The target is a helix-turn-helix protein from an unclassified Comamonas.

Target sequence: MQEKVAEKAAPTEKKTVGTPDRARIKRLVDAAAGKCHGGFRQLADVMEVHPQLISNWRNGLKTPSPEAQADLAQIAGQNALVAGLMAMIEKTDGNRKKRLQSAYRDWSAKAAANLEKMTSV

Starting nanobody, numbered sequentially along the chain: EVQLVESGGGLVQAGGSLRLFCAASGFTSSDYDIAWLRQAPGKRREWVALILPDGDTAYADSVKDRFTISRDNAKNTVSLQMNSLKPEDTAIYFCARLTGNNGVLWGQGTQVTVSS

A model of the two together, with the target as the first chain:
Amino acid sequence: MQEKVAEKAAPTEKKTVGTPDRARIKRLVDAAAGKCHGGFRQLADVMEVHPQLISNWRNGLKTPSPEAQADLAQIAGQNALVAGLMAMIEKTDGNRKKRLQSAYRDWSAKAAANLEKMTSV
Amino acid sequence: EVQLVESGGGLVQAGGSLRLFCAASGFTSSDYDIAWLRQAPGKRREWVALILPDGDTAYADSVKDRFTISRDNAKNTVSLQMNSLKPEDTAIYFCARLTGNNGVLWGQGTQVTVSS
């Protein structure tokens, strides 16, 4: 009888159902504000939201929507689509979350593989 | 400023082990996809390993079960543990940040040479 050497069921079965990564969101808000000469006030103007909402996001009192996290990422010079997808994955659970996590991993692996074709360096 | 710096390369005998490090500065590495790629003399660059913000990983078939990518958030570094090294693993190894807004951020590379 031959035992399969570990493979399967990656320990990626993380059960973080609906719990936002507050540290990442704070970093995202700070990065976006850092692109604004007027700091958090200008960020609020750019995003067309009240400055208190920016503060609430930064301090974990409210969680920005996936759309808002994508917007923050775009302002911060980060990948808006990835930030939006990560935010959606955070909000989901069960099989939907697993499918979205797999899609992200597969997309990322394909993106890494495509770097082979760029012949940079 | 934003950069990646690889270290830990060197000469090692076949069957040996080596650990590479990728130090990120100017950004938090756990917010991005980080990959290792390698380029052997006269060959195309090939991807080796990938780690996602949530800690999930992926590997090229040629290194699966021999190489392990991991992240140390306190040091803002990504590591590649390479075990059971073979001469065909000889290459310049690069780390790369994939999910930035303006393309890929590359490190300078670190040489790994596996002698028989």
């Amino acid at each position: 009888m031959q035992e399969k050497v570990a493979e399967k069921a990656a320990p990626t079965e993380k059960k973080t159902v609906g719990t936002p990564d507050r540290a990442r969101i704070k970093r995202l808000v700070d990065a976006a504000a850092g692109k604004c000469h007027g700091g958090f006030r200008q960020l609020a103007d750019v995003m067309e939201v009240h400055p208190q909402l920016i503060s609430n996001w930064r301090n974990g009192l409210k969680t920005p929507s996936p759309e808002a996290q994508a917007d923050l990422a775009q302002i911060a010079g980060q990948n808006a689509l990835v930030a939006g997808l990560m935010a959606m994955i955070e909000k989901t659970d069960g099989n939907r979350k697993k499918r979205l996590q797999s899609a992200y991993r597969d997309w990322s692996a394909k993106a890494a593989a495509n770097l082979e074709k760029m012949t940079s360096v | 400023e934003v950069q990646l710096v690889e270290s830990g390369g060197g000469l090692v005998q076949a069957g040996g082990s080596l650990r590479l490090f990728c130090a990120a500065s100017g950004f938090t590495s756990s917010d991005y996809d980080i990959a290792w790629l390698r380029q052997a003399p006269g060959k195309r660059r090939e991807w080796v390993a990938l780690i996602l913000p949530d800690g999930d990983t992926a590997y090229a078939d040629s290194v699966k079960d021999r190489f392990t990518i991991s992240r140390d958030n306190a040091k803002n570094t990504v590591s590649l543990q390479m075990n059971s090294l073979k001469p065909e693993d000889t290459a310049i190894y690069f780390c790369a940040r994939l999910t930035g807004n303006n393309g890929v951020l590359w490190g300078q590379g670190t040489q790994v040479t596996v002698s028989s």

All structures and binding effects here are computed predictions, and experiments could show otherwise.

## Step 1: D31E, Y32S, L98F

The binder's D31 forms a salt bridge with target R27, its Y32 grazes target Q78, and its L98 rests on target A112 and L115. Placed in the starting design, which is the first reference, D31E, Y32S and L98F shift predicted binding very unfavorably. No reliable complex emerges, so contacts cannot show which edit is responsible.

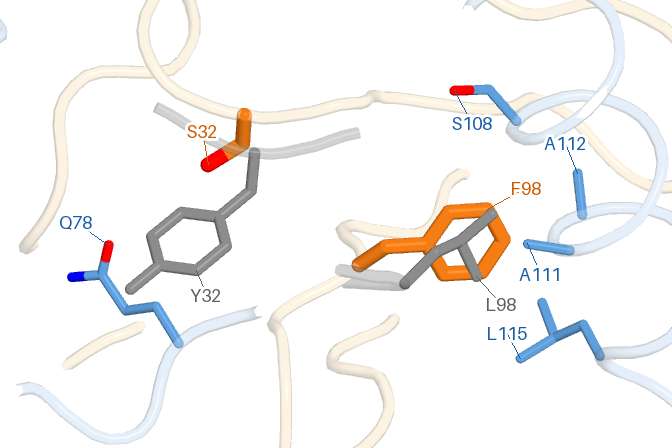
L98F and Y32S near target Q78, A112 and L115, with old side chains gray, new ones orange and target residues blue. Dashes in these pictures mark polar contacts in a single prediction; the text counts only contacts that most of the models share.

## Step 2: L50Q

L50, in the binder's CDR2, lies against target S108 and A109. The model reports impaired binding for L50Q. Glutamine hydrogen-bonds to S108, but the leucine's packing goes, as does binder P53's contact with target Y104. The polar bond probably does not repay the lost nonpolar contact.

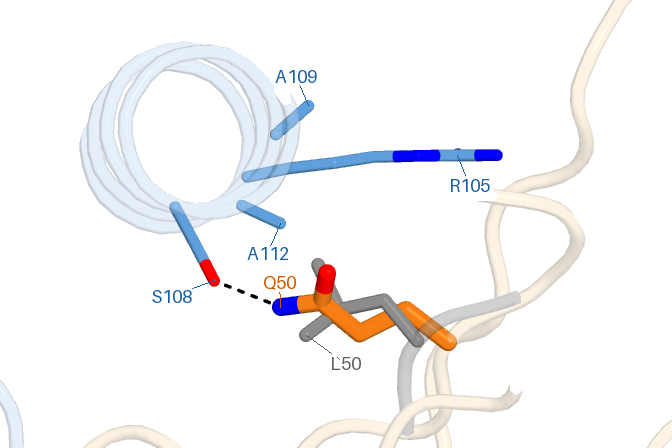
L50Q beside target S108 and A109.

## Step 3: D31N

D31N removes the CDR1 charge that pairs with target R27. With this edit, predicted binding comes out far weaker than for the reference, and the binder has no dependable placement. Asparagine is nearly the same size as aspartate, which suggests that the salt bridge is an anchor.

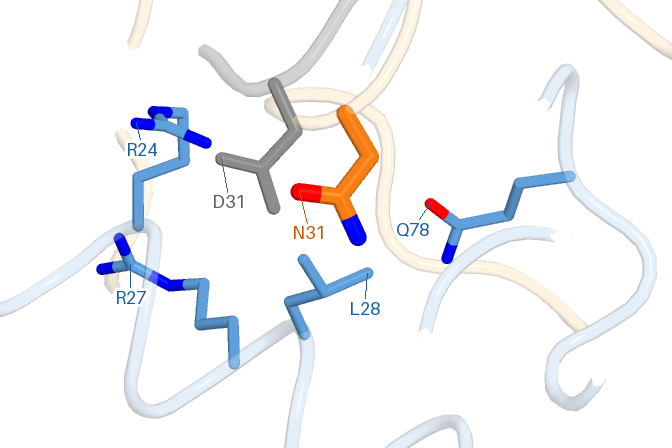
D31N beside target R24 and R27.

## Step 4: D33I, L52F, N101D

Binder D33 hydrogen-bonds to target Y104 and S108, L52 lies on target Y104 and R105, and N101 makes a backbone hydrogen bond with target G77. After D33I, L52F and N101D, the binder is predicted to hold on far more loosely than the reference does. Its position is uncertain. Losing D33's hydrogen bonds is one plausible cause.

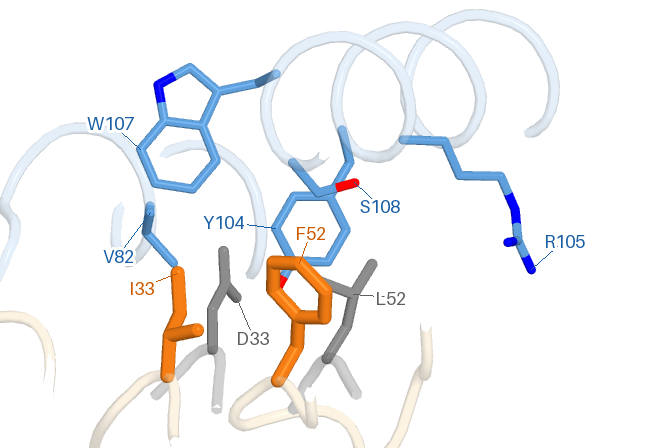
L52F and D33I near target Y104, R105 and S108.

## Step 5: V104R

V104, in the binder's CDR3, touches target L115. The computed effect of V104R on binding, judged against the reference, is a reduction. Arginine keeps that contact and also reaches target M118, but both partners are hydrophobic and probably suit a charged group poorly.

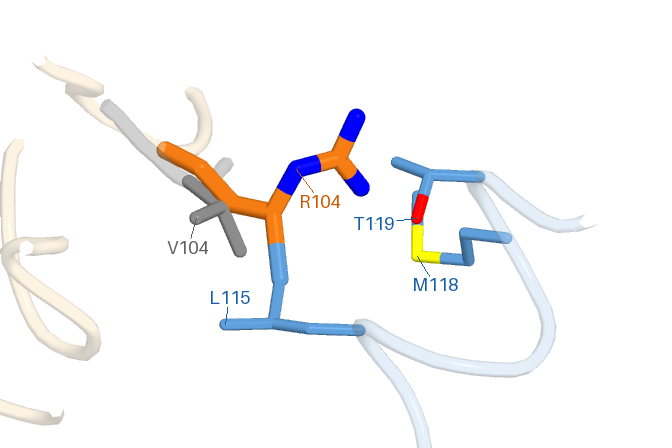
V104R beside target L115, M118 and T119.

## Step 6: D31W, D56R, N101Y

Binder D31 and D56 pair with target R27 and R105 respectively, while N101 meets target G77 and Q78. Introduced into the reference, D31W, D56R and N101Y move modelled binding sharply for the worse. No trustworthy pose results. Removing both acids and putting a positive charge near R105 may contribute.

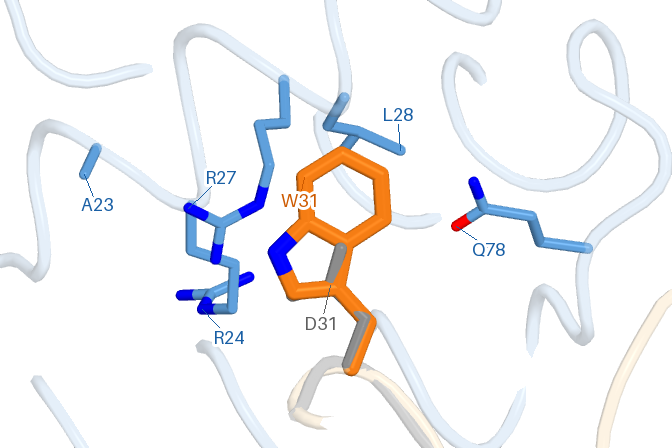
D31W, laid onto the earlier design's pose, near target R24, R27 and Q78.

## Step 7: T28I, D31A, L52G

Binder T28 and D31 both contact target R27, and L52 covers target Y104 and R105. For T28I, D31A and L52G, the model returns severely impaired binding. It finds no convincing complex. Alanine cannot form the salt bridge and glycine has no side chain to pack, so either loss could matter.

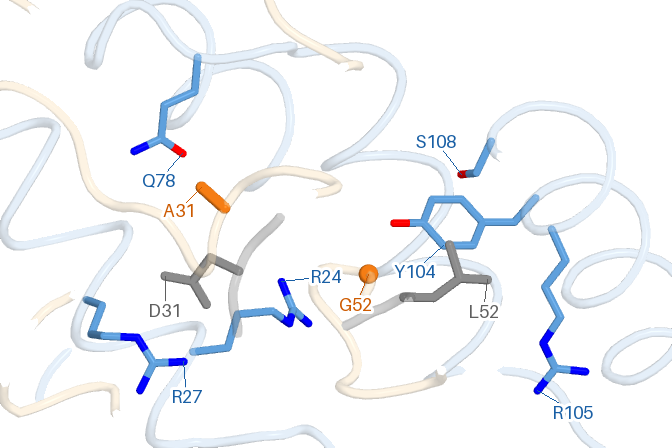
L52G and D31A near target R27, Y104 and R105.

## Step 8: Y32F, T99L, G100W

Binder Y32 and G100 only brush target Q78 and N79 respectively, while T99 sits against target V82 and W107. With Y32F, T99L and G100W, computed binding comes out about equal to the reference, which is kept. F32 now rests on Q78 and W100 on N79 and W107, but L99 has no lasting contact. Gains and losses may cancel.

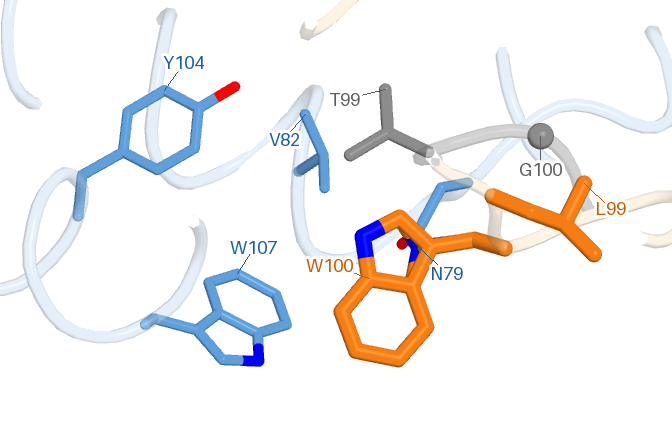
G100W and T99L near target N79, V82 and W107.

## Step 9: D56H, L98W, N101A

Binder D56 pairs with target R105, L98 touches target A112 and L115, and N101 meets target G77 and Q78. After D56H, L98W and N101A, the modelled binder grips more loosely than the reference does. W98 adds target A111, but H56 touches R105 without a salt bridge, A101 makes no steady contact, and binder T99 leaves target V82. The extra packing apparently cannot offset these losses.

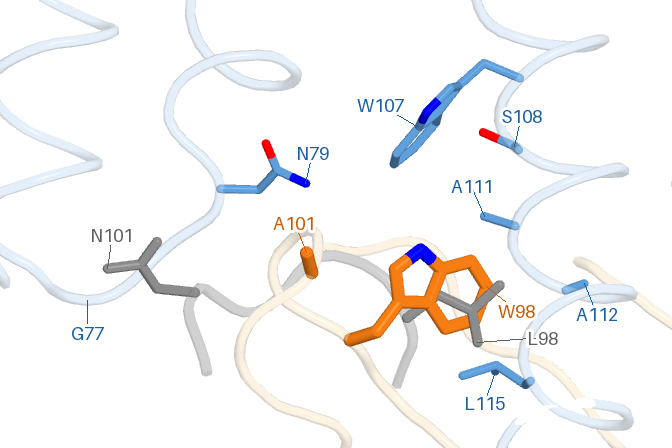
L98W and N101A near target G77, A111, A112 and L115.

## Step 10: P53M

P53, in the binder's CDR2, rests on target M86 and Y104. Judged against the reference, the predicted effect of P53M on binding is an improvement. Methionine keeps the M86 contact and its backbone hydrogen-bonds to Y104, while binder T99 gains a backbone bond with target N79. Replacing proline frees a backbone NH and may let the loop settle better. This design becomes the reference.

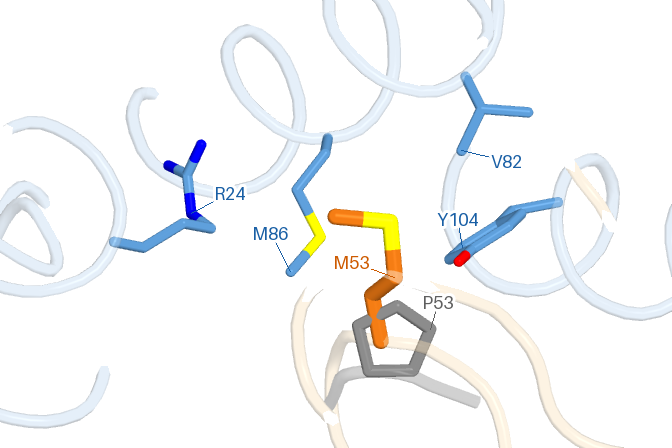
P53M beside target V82, M86 and Y104.

## Step 11: S30R, D54Y, N101F

Binder S30 grazes target R27, D54 lies on target M86 and Y104, and N101 bonds to target G77. Added to the reference, S30R, D54Y and N101F shift expected binding very unfavorably. R30 gains a salt bridge with target D21 but sits near the positive R27. Y54 adds a hydrogen bond to target Q101, while CDR3 loses its backbone bonds to target G77 and N79. Repulsion and the lost bonds may outweigh the gains.

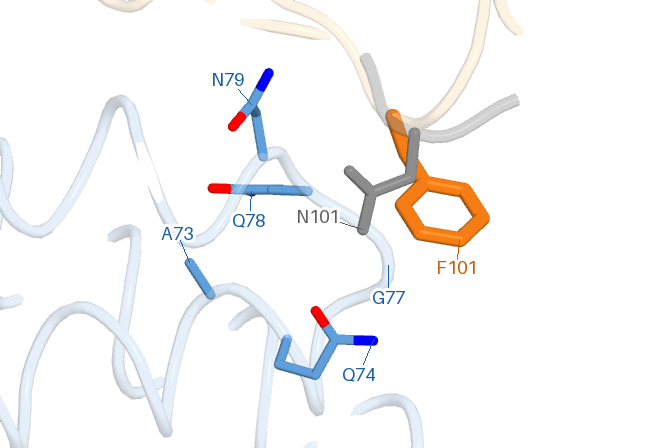
N101F beside target G77, Q78 and N79.

## Step 12: D31L, T57G, N101D

Binder D31 pairs with target R27, T57 skims target R105, and N101 meets target G77 and Q78. The prediction for D31L, T57G and N101D is greatly impaired binding. The binder shifts, with L31 against target R27, L28 and Q78, G57 bonding to R105, and D101 keeping the G77 bond. The missing salt bridge is a likely contributor, given step 3.

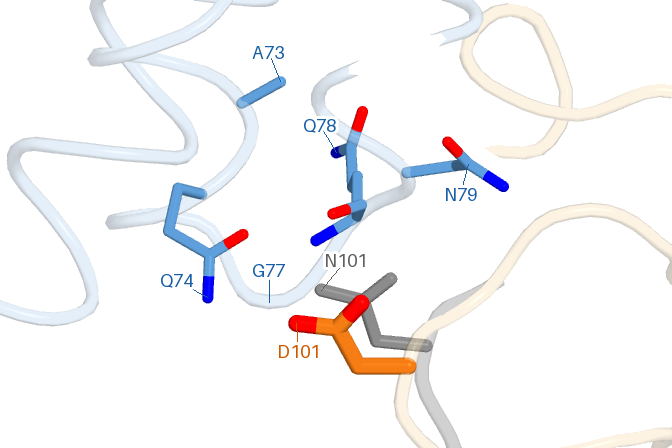
N101D beside target G77, Q78 and N79.

## Step 13: Y32D, D33V, M53L

Binder Y32 now rests on target Q78, D33 bonds to target Y104 and S108, and M53 contacts target M86 and Y104. With Y32D, D33V and M53L, predicted binding comes out much weaker than for the reference. The complex is too uncertain to inspect. Valine cannot make D33's hydrogen bonds, though the other edits may share the blame.

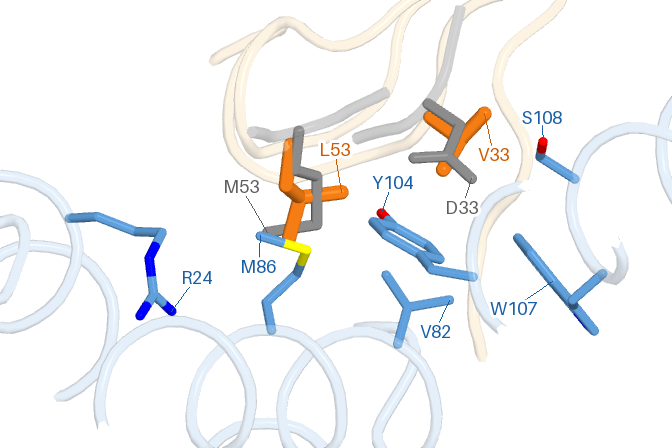
M53L and D33V near target M86, Y104 and S108.

## Step 14: L52I, D54L, T57S

Binder L52 covers target Y104 and R105, D54 lies on target M86 and Y104, and T57 hardly reaches R105. After L52I, D54L and T57S, the binder is expected to hold on more tightly than the reference does.

I52 and S57 keep the old contacts, while L54 lies against target M86, I89 and Q101. Elsewhere the binder adds contacts with target A109, R105 and G77, but loses the backbone bonds gained in step 10 and L98's contact with target L115. Leucine plausibly suits the hydrophobic M86 and I89 better than aspartate, although no edit is isolated. All three are carried into the new reference.

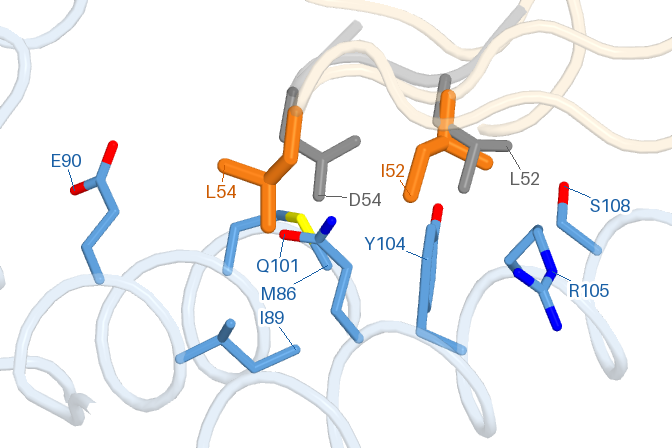
L52I and D54L near target M86, I89, Q101, Y104 and R105.

## Step 15: I52A

Binder I52 spans target Y104 and R105. The modelled effect of I52A on binding, relative to the reference, is a large reduction. Alanine reaches only Y104, and despite some gains elsewhere, other binder residues lose contact with target R105 and A109. This position seems to need bulk to seat CDR2 against the helix.

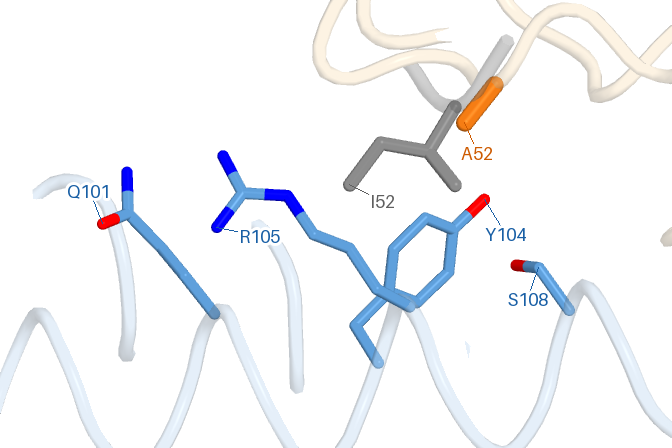
I52A beside target Y104 and R105.

## Step 16: D33M

Binder D33 hydrogen-bonds to target Y104 and S108. Placed in the reference, D33M turns predicted binding strongly for the worse. Methionine touches S108 but makes neither bond, and binder I52 and A58 come away from target R105. The target's hydroxyl groups probably need a polar partner here, which also fits steps 4 and 13.

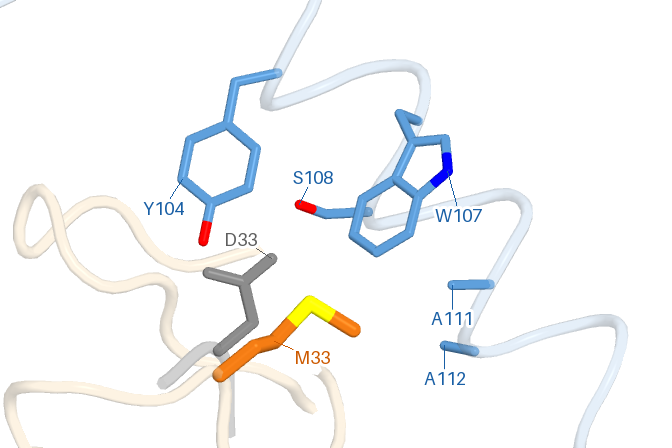
D33M beside target Y104, W107 and S108.

## Step 17: T28E, D33V, L54T

Binder T28 touches target R27, D33 bonds to target Y104 and S108, and L54 lies against target M86, I89 and Q101. The model gives heavily impaired binding for T28E, D33V and L54T. No reliable arrangement is found. Losing D33's bonds and shrinking the hydrophobic side chain at 54 could both contribute.

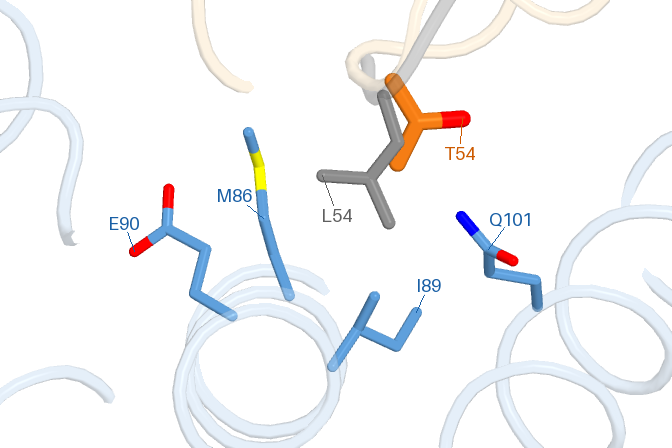
L54T beside target M86, I89 and Q101.

## The resulting design

The best design comes from step 14. It carries L52I, P53M, D54L and T57S, all in CDR2, and is predicted to bind better than the start, with a confidently modelled interface.

Final sequence: EVQLVESGGGLVQAGGSLRLFCAASGFTSSDYDIAWLRQAPGKRREWVALIIMLGDSAYADSVKDRFTISRDNAKNTVSLQMNSLKPEDTAIYFCARLTGNNGVLWGQGTQVTVSS

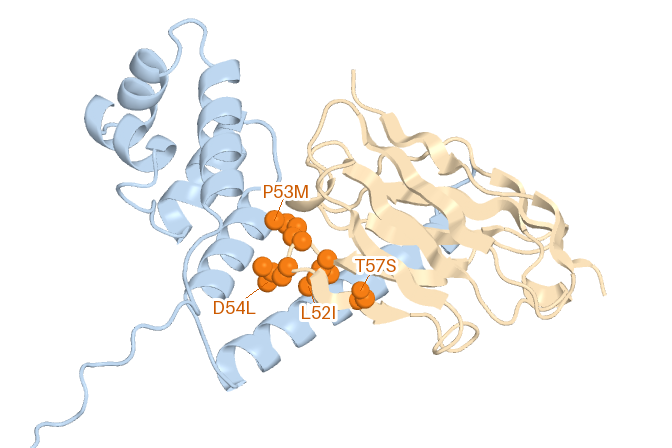
The whole final complex, with the target pale blue, the binder pale orange and side chains that differ from the start as orange spheres.

## What the predictions favor

The predictions favor aspartate at binder position 31, to pair with target R27, and at 33, to hydrogen-bond with target Y104 and S108. Every variant that replaces either fares far worse, including a single edit at each. D56 opposite target R105 and N101 against target G77 also look worth keeping, though that evidence comes only from combined edits.

Beside these polar contacts, the models prefer a hydrophobic CDR2: leucine at 50 against target S108 and A109, isoleucine or leucine at 52 across target Y104 and R105, methionine at 53 on target M86, and probably leucine at 54 toward target I89. Target L115 is covered by the binder's nonpolar L37, V104 and W106.

The changes to avoid in the binder are removing the acids at 31 and 33, shrinking 52, and putting glutamine at 50 or arginine at 104. Extra contacts from bulkier CDR3 residues bring no predicted gain in the combinations tried.